# Designing a minibinder for RfaH

The target is the transcriptional activator RfaH from Dissulfuribacter thermophilus.

Target sequence: MEMVKKWYAVRTKPRREFYAKDNLVRQGFETYLPVVKKLISHARKKQIEPRPFFAGYLFLHLSPEECNWTTINSTYGVLSAVRFGDVYPPVPDGLIAELKAREDSSGNIVLDPLKTVPFKPGDKVLVRKGEGLIEAIFTEMNSEDRAIVLIELLKRQIKVEVPIEYLETY

Starting binder: MTKEERELIGKLALALLKSGVSIYEEYSKNPELRKKMNKEGAKKEFKRNAKLLENAGDTSITEEEYEKIRKKFYELIK

Predicted starting complex, target first:
């Protein structure tokens, strides 16, 4: 009779999530490390990089009656499986299923499609400033939630970085 | 961090809190296991997951749901 597998959370060392995953996979564990693509500004260059969705966490699918927690906890890159005192709480299957259901064909979690920026470079937009709105031209996203816009001041256009939530359609 | 990202992080934090308290409660009903319970370790992990929930910020997860779990946990470890 096969024992029922459950999902468990594992804490990893900072910025070692992929390293810990690789080491756990080599040991034969079924793992899940949810990732998202992030736009990162690095030395004024913008790059899209995969990042762990839950910084410092990954998940293992295992039967608790058949695993060795000491082996898991001593794996390179792992701080420890999440444990409540001396017991390891399972993560609900529904949460894992929800994360996997949000993955695109490349395995990256895609968040709310309605948060896709509705603006294209060159679009007229309105920028919220206090209780007023200022006309601007959308240029690009600078990060996941900040945009670069062109605002006219004294007959000159200047670049300003604003939160995307402050932008409205013209 | 987007609102949807915060909601998912909050869901993980809350799931770990609920699951941890539930197992701890079940464990505590056995007199032999209750004598061996690591209360300080459970408090530490509760606080860690509570901090994860707090760092997620305003989400759809209500303060009422968190307070219910918190009350239940601290009654269990008395």
């Amino acid at each position: 009779m096969e024992m029922v597998k459950k999902w468990y959370a594992v804490r990893t060392k900072p910025r070692r999530e992929f390293y810990a995953k690789d080491n756990l996979v080599r040991q034969g564990f079924e793992t899940y490390l949810p990732v998202v693509k992030k736009l990162i500004s690095h030395a004024r260059k913008k790059q899209i990089e995969p990042r762990p969705f839950f910084a410092g966490y990954l998940f293992l699918h295992l039967s608790p009656e058949e695993c060795n927690w000491t082996t898991i906890n001593s794996t390179y890159g792992v701080l420890s499986a999440v444990r409540f005192g001396d017991v390891y709480p399972p993560v609900p299957d529904g949460l894992i299923a929800e994360l996997k259901a949000r993955e695109d064909s490349s395995g990256n979690i895609v968040l709310d499609p309605l948060k896709t920026v509705p603006f294209k470079p060159g679009d007229k937009v309105l920028v919220r400033k206090g209780e007023g709105l200022i006309e601007a031209i959308f240029t690009e996203m600078n990060s996941e939630d900040r945009a670069i816009v062109l605002i006219e001041l004294l007959k000159r256009q200047i670049k300003v970085e604003v939160p995307i939530e402050y932008l409205e359609t013209y | 961090m987007t609102k949807e990202e915060r909601e998912l992080i909050g869901k993980l934090a809350l799931a770990l809190l609920k699951s941890g308290v539930s197992i701890y409660e079940e464990y505590s009903k056995n007199p032999e296991l209750r004598k061996k319970m690591n209360k300080e370790g459970a408090k530490k992990e509760f606080k860690r997951n509570a901090k994860l929930l707090e760092n997620a910020g305003d989400t759809s997860i209500t303060e009422e749901e968190y307070e219910k779990i918190r009350k239940k946990f601290y009654e269990l470890i008395k």

Every structure and effect on binding here is a computational prediction, not a measurement.

## Around the target's Phe84 and Arg102

We begin with V21R and N38Y together. The binder's Val21 grazes the target's Phe84, and its loop residue Asn38 rests on Gly85. Would this variant outcompete the starting binder? No, it is predicted to lose badly, so we keep the original. It has no reliable pose from which to read contacts. Both new side chains are bulkier and may crowd this region, but either could be responsible.

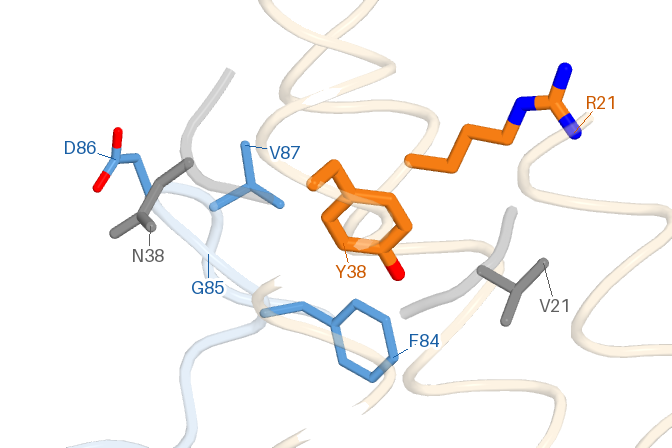
V21R and N38Y are laid onto the earlier pose near target Phe84, Gly85, Asp86 and Val87, with old side chains gray, new ones orange and target residues blue. In every panel, a dashed line is a polar contact in that particular model; some don't hold up in repeat predictions, and the text doesn't count them.

Next is E4K, in the binder's first helix. Glu4 forms a salt bridge with the target's Arg102, touches Leu111 and hydrogen-bonds to the backbone of Asp112. Does the variant bind more tightly than our working design? No, less tightly by prediction, and we drop it. Lys4 still touches Leu111, but the salt bridge and hydrogen bond disappear, and the binder's Leu8 loses contact with Arg102. Placing a positive charge beside that arginine is the likely problem.

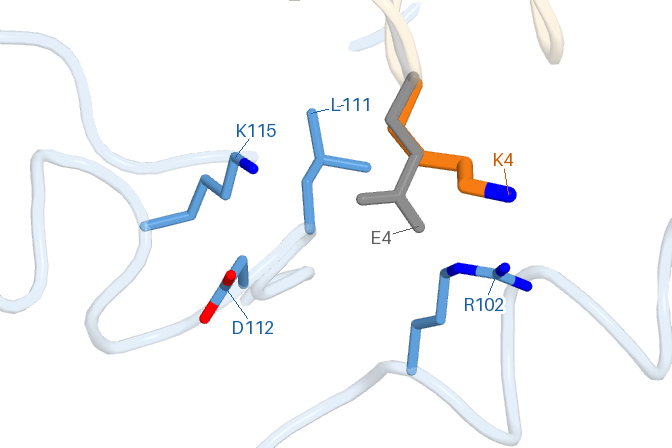
E4K is shown with target Arg102, Leu111, Asp112 and Lys115.

In the binder's third helix, Asn49 only brushes the target's Tyr57 and Phe84. Would N49K be preferred for engaging RfaH? No, the working design is predicted to bind far better, and it stays. Lys49 hydrogen-bonds to the backbone of Arg83, and the binder's Leu12 picks up Val91, but its Asn38 leaves Gly85 and its Glu45 leaves Val82. A positive charge may sit poorly among these greasy side chains, with a target arginine close by.

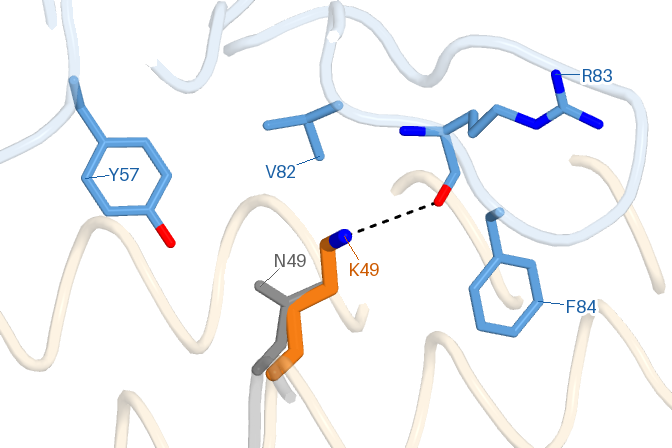
N49K is shown with target Tyr57, Val82, Arg83 and Phe84.

The binder's Tyr27, in the first helix, lies against the target's Val87, while Asn38 meets Gly85. Suppose Y27I and N38D were both present. Would this become a poorer binder? No, it is predicted to be a better one, and the pair enters the working design. Ile27 makes only faint contact with Val87, while Asp38 touches both Gly85 and Asp86. The contacts offer little explanation, especially as two aspartates would normally repel, and neither change can be credited alone.

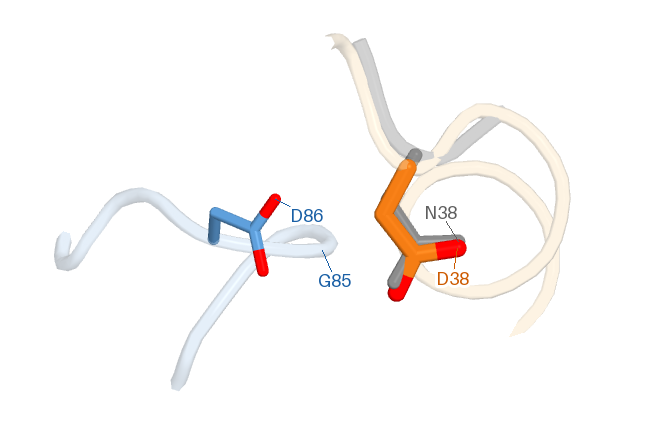
N38D is shown with target Gly85 and Asp86.

## The first helix and its neighboring loop

E4Y returns to the binder glutamate that pairs with Arg102 and contacts Leu111 and Asp112. Does it cost us anything? No, predicted binding holds, though with no gain we keep Glu4. Tyr4 gives up those contacts and settles against the target's Pro113, while the binder's Lys11 gains packing with Glu98. The salt bridge therefore looks replaceable: new packing may compensate, and tyrosine avoids the repulsion that lysine brought.

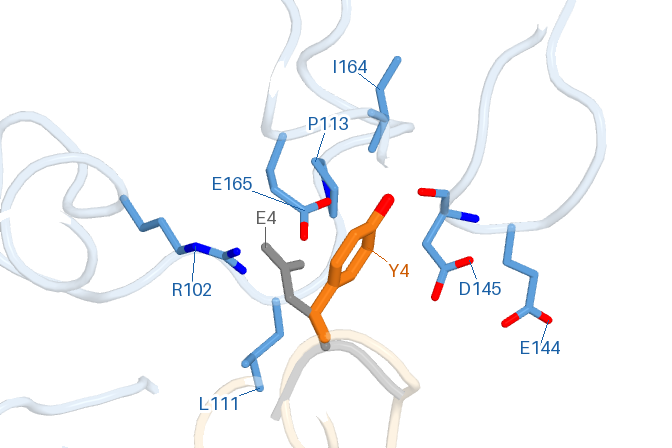
E4Y is shown with the old binder laid onto the new pose, near target residues including Arg102, Leu111 and Pro113.

Next door, the binder's Glu5 forms a salt bridge with the target's Lys38, leans on Phe53 and Leu111, and sits near the like-charged Glu144. Is binding diminished in the E5I variant? Yes, the prediction is weaker, so Glu5 stays. Ile5 keeps the Phe53 and Leu111 contacts but cannot pair with Lys38. That attraction apparently matters more than any relief from repelling Glu144.

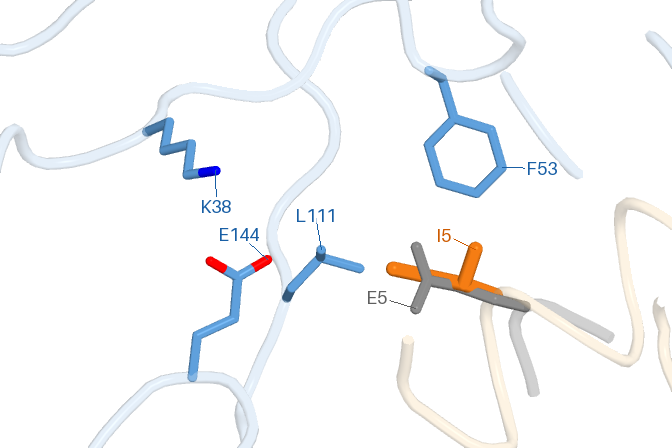
E5I is shown with target Lys38, Phe53, Leu111 and Glu144.

Farther along the helix, the binder's Leu12 nestles among the target's Phe54, Tyr57, Phe59 and Leu95. Would L12F outcompete the working design? Yes, the prediction says it would, and we carry it forward. Phe12 keeps all those neighbors and reaches Ala9 too, while the binder's Lys11 now touches Leu95. The larger ring probably fills this hydrophobic pocket more completely and suits its aromatic lining.

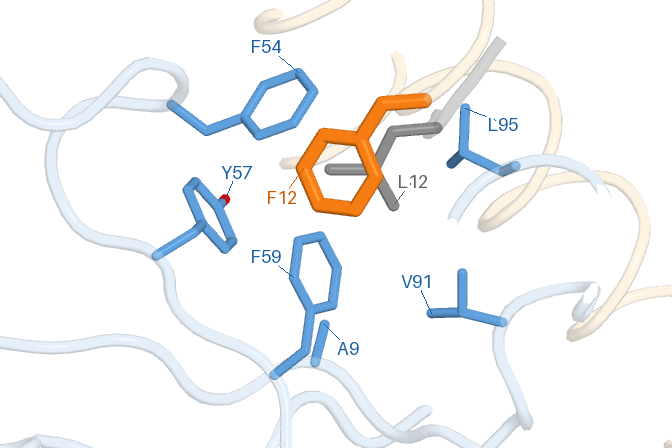
L12F is shown with target Ala9, Phe54, Tyr57, Phe59, Val91 and Leu95.

The following round combines G20A and M37I. The binder's Gly20 lies just within reach of the target's Phe84 and Pro89, and Met37, in the loop, has no lasting target contact. Does this variant bind more tightly? No, about as tightly by prediction, so neither change is kept. Ile37 also stays clear of the target. Ala20 meets Phe84, as do the binder's Leu16 and Leu17, but its Tyr24 loses that contact. Packing around the ring seems to be redistributed without net benefit.

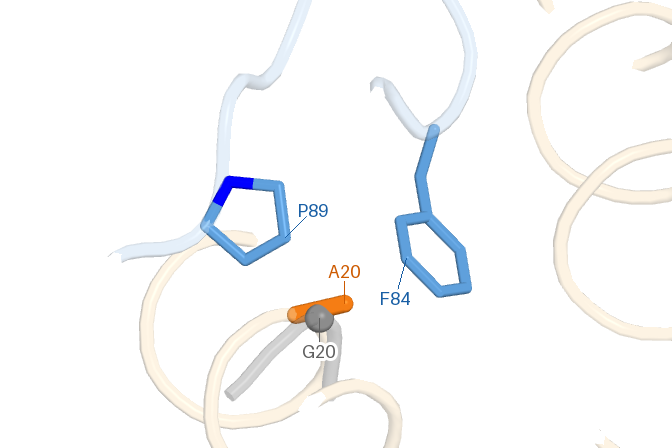
G20A is shown with target Phe84 and Pro89.

Asn30, another binder loop residue, makes no consistent contact with RfaH. Would N30D be preferred over the working design? No, neither is predicted to bind better, and Asn30 remains. Asp30 finds no steady partner either, so its charge is probably too remote to matter.

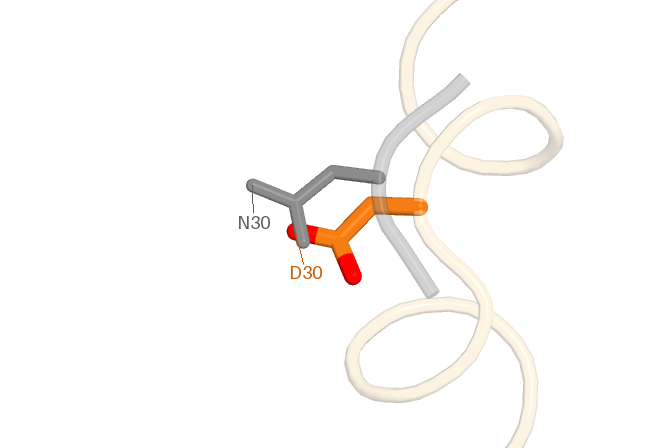
N30D is shown with no target residue close enough to be drawn.

## Across the first and third helices

The binder's Leu52, in the third helix, rests against the target's Tyr57. Suppose L52M were present. Would the binder be poorer? No, it is expected to be about as good as before, and we stay with leucine. Met52 touches the same tyrosine, suggesting that either medium-sized hydrophobic side chain can do the job.

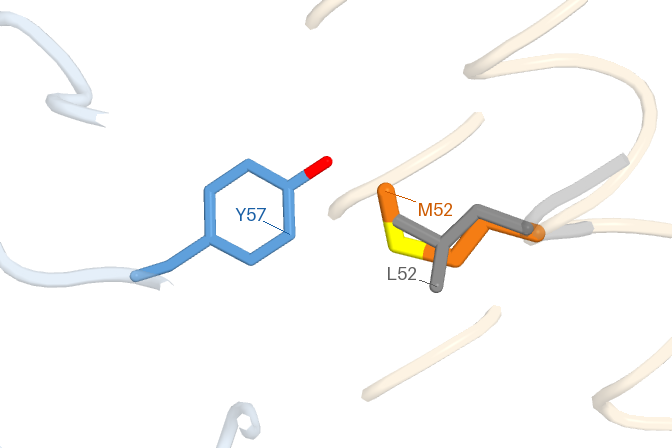
L52M is shown with target Tyr57.

Now we pair L8F with G41S. The binder's Leu8 contacts the target's Phe53, Glu98 and Arg102, while Gly41, in the third helix, makes a backbone-to-backbone hydrogen bond with Gly85. Does the pair cost us anything? Yes, a large loss of binding is predicted, and both are discarded. Phe8 adds Leu95 and Leu99 to its neighbors, but Ser41 loses the hydrogen bond and scarcely reaches Gly85. Serine may obstruct the close backbone approach that glycine allows, or the ring may overfill its site. This round cannot separate the two.

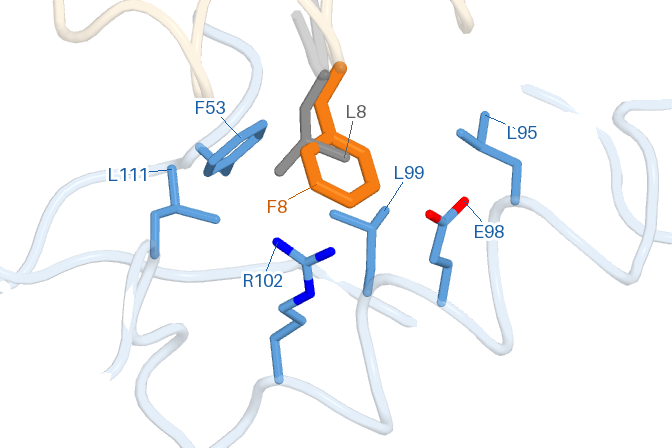
L8F is shown with target Phe53, Leu95, Glu98, Leu99, Arg102 and Leu111.

D38N and E45Q each replace a binder acid with its amide. Asp38 touches the target's Gly85 near the negative Asp86, and Glu45 lies along Val82, Arg83 and Phe84. Is binding diminished in this variant? Yes, it is computed to be weaker, so both acids stay.

The amides keep the same packing, and the binder's Leu16 and Leu17 gain Ala9 and Phe84 respectively. However, Gly41 loses its hydrogen bond to Gly85. That loss may matter, as may removing negative charge near Arg83, but we cannot pin the result on one change.

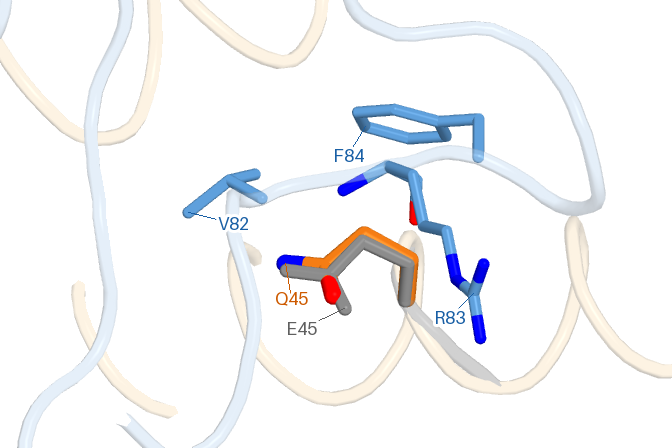
E45Q is shown with target Val82, Arg83 and Phe84.

## Beside the target's Pro92 and Tyr57

Ala15, in the binder's first helix, sits against the target's Pro92. Would A15S outcompete the working design? Plausibly not, as they are predicted to be evenly matched, and we keep alanine. Ser15 holds the same contact, so there seems to be room for a hydroxyl but no reward for it.

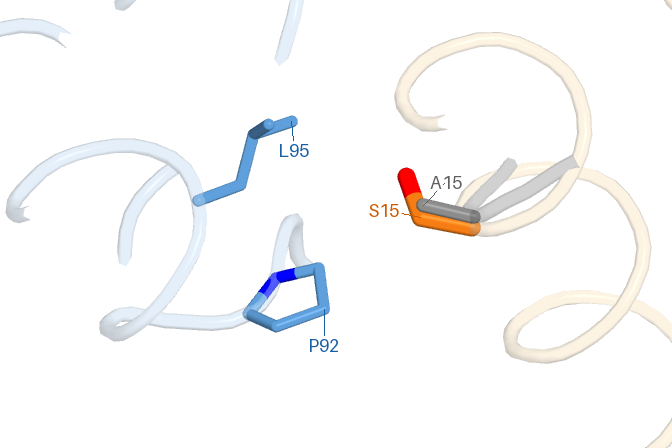
A15S is shown with target Pro92 and Leu95.

Next, N49Y comes with L52M. The binder's Asn49 lightly touches the target's Tyr57, Val82 and Phe84, and Leu52 rests on Tyr57. Does the variant bind more tightly? No, predicted binding is about level, and the working design stands.

Met52 keeps its contact, while Tyr49 packs against Tyr57, Val82 and Phe84 and hydrogen-bonds to Tyr57. The binder's Leu17 also gains Phe84. Losses elsewhere may cancel these gains: binder Lys11 leaves Leu95, Glu45 leaves Val82, and Gly41 loses its bond to Gly85. Since position 49 accepts tyrosine here, lysine's earlier trouble probably came from charge more than size.

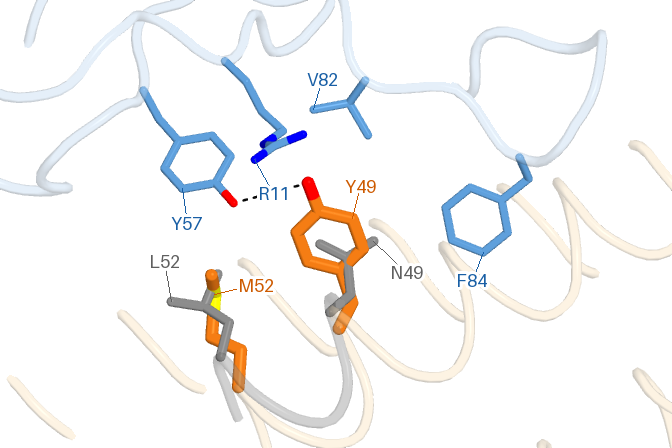
N49Y and L52M are shown with target Arg11, Tyr57, Val82 and Phe84.

A15S and L52M together alter the binder's contacts with the target's Pro92 and Tyr57. Would this combination be preferred? No, the predictions favor neither design, so we leave it out. Ser15 and Met52 keep the original partners, and changes that looked neutral separately seem to stay neutral together.

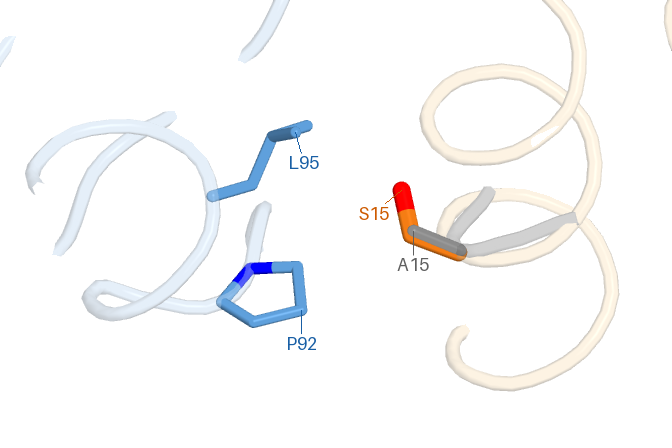
A15S is shown in the double variant with target Pro92 and Leu95.

## What RfaH wants from a binder

The best design carries L12F, Y27I and N38D. It has a confidently modelled interface and is predicted to bind far better than the starting binder.

Final binder: MTKEERELIGKFALALLKSGVSIYEEISKNPELRKKMDKEGAKKEFKRNAKLLENAGDTSITEEEYEKIRKKFYELIK

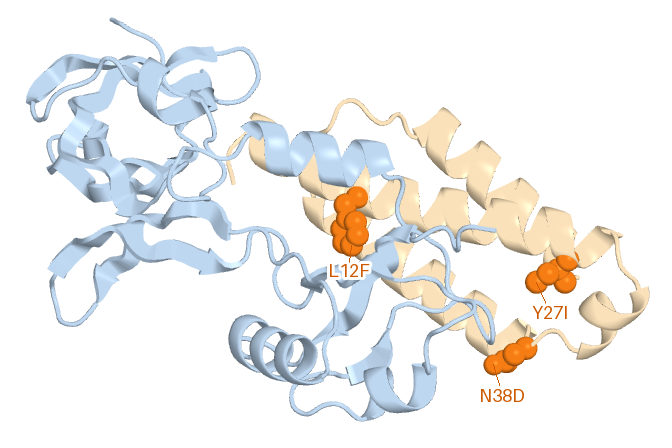
The whole final complex is shown with the target pale blue, the binder pale orange and the side chains that differ from the start as orange spheres.

The predictions favor an aromatic ring at binder position 12, in the pocket formed by the target's Ala9, Phe54, Tyr57, Phe59 and Leu95. The binder's Leu8, Ile9 and Leu16 extend that hydrophobic face. A second cluster, including binder Tyr24, Ala42, Glu45, Phe46 and Phe73, surrounds the target's Phe84.

Beside this packing, the predictions favor a glutamate at binder position 5 to pair with the target's Lys38. Position 4 accepts glutamate or tyrosine, while the small alanine or serine suits position 15 and leucine or methionine suits position 52. Ile27 with Asp38 is favored as a pair. Gly41 and Glu45 look worth keeping too, though neither was changed alone.

The predictions disfavor lysine at binder positions 4 and 49, isoleucine at 5, and the pairs V21R with N38Y, L8F with G41S, and D38N with E45Q. Added contacts alone do not ensure better predicted binding, so check what each change displaces elsewhere.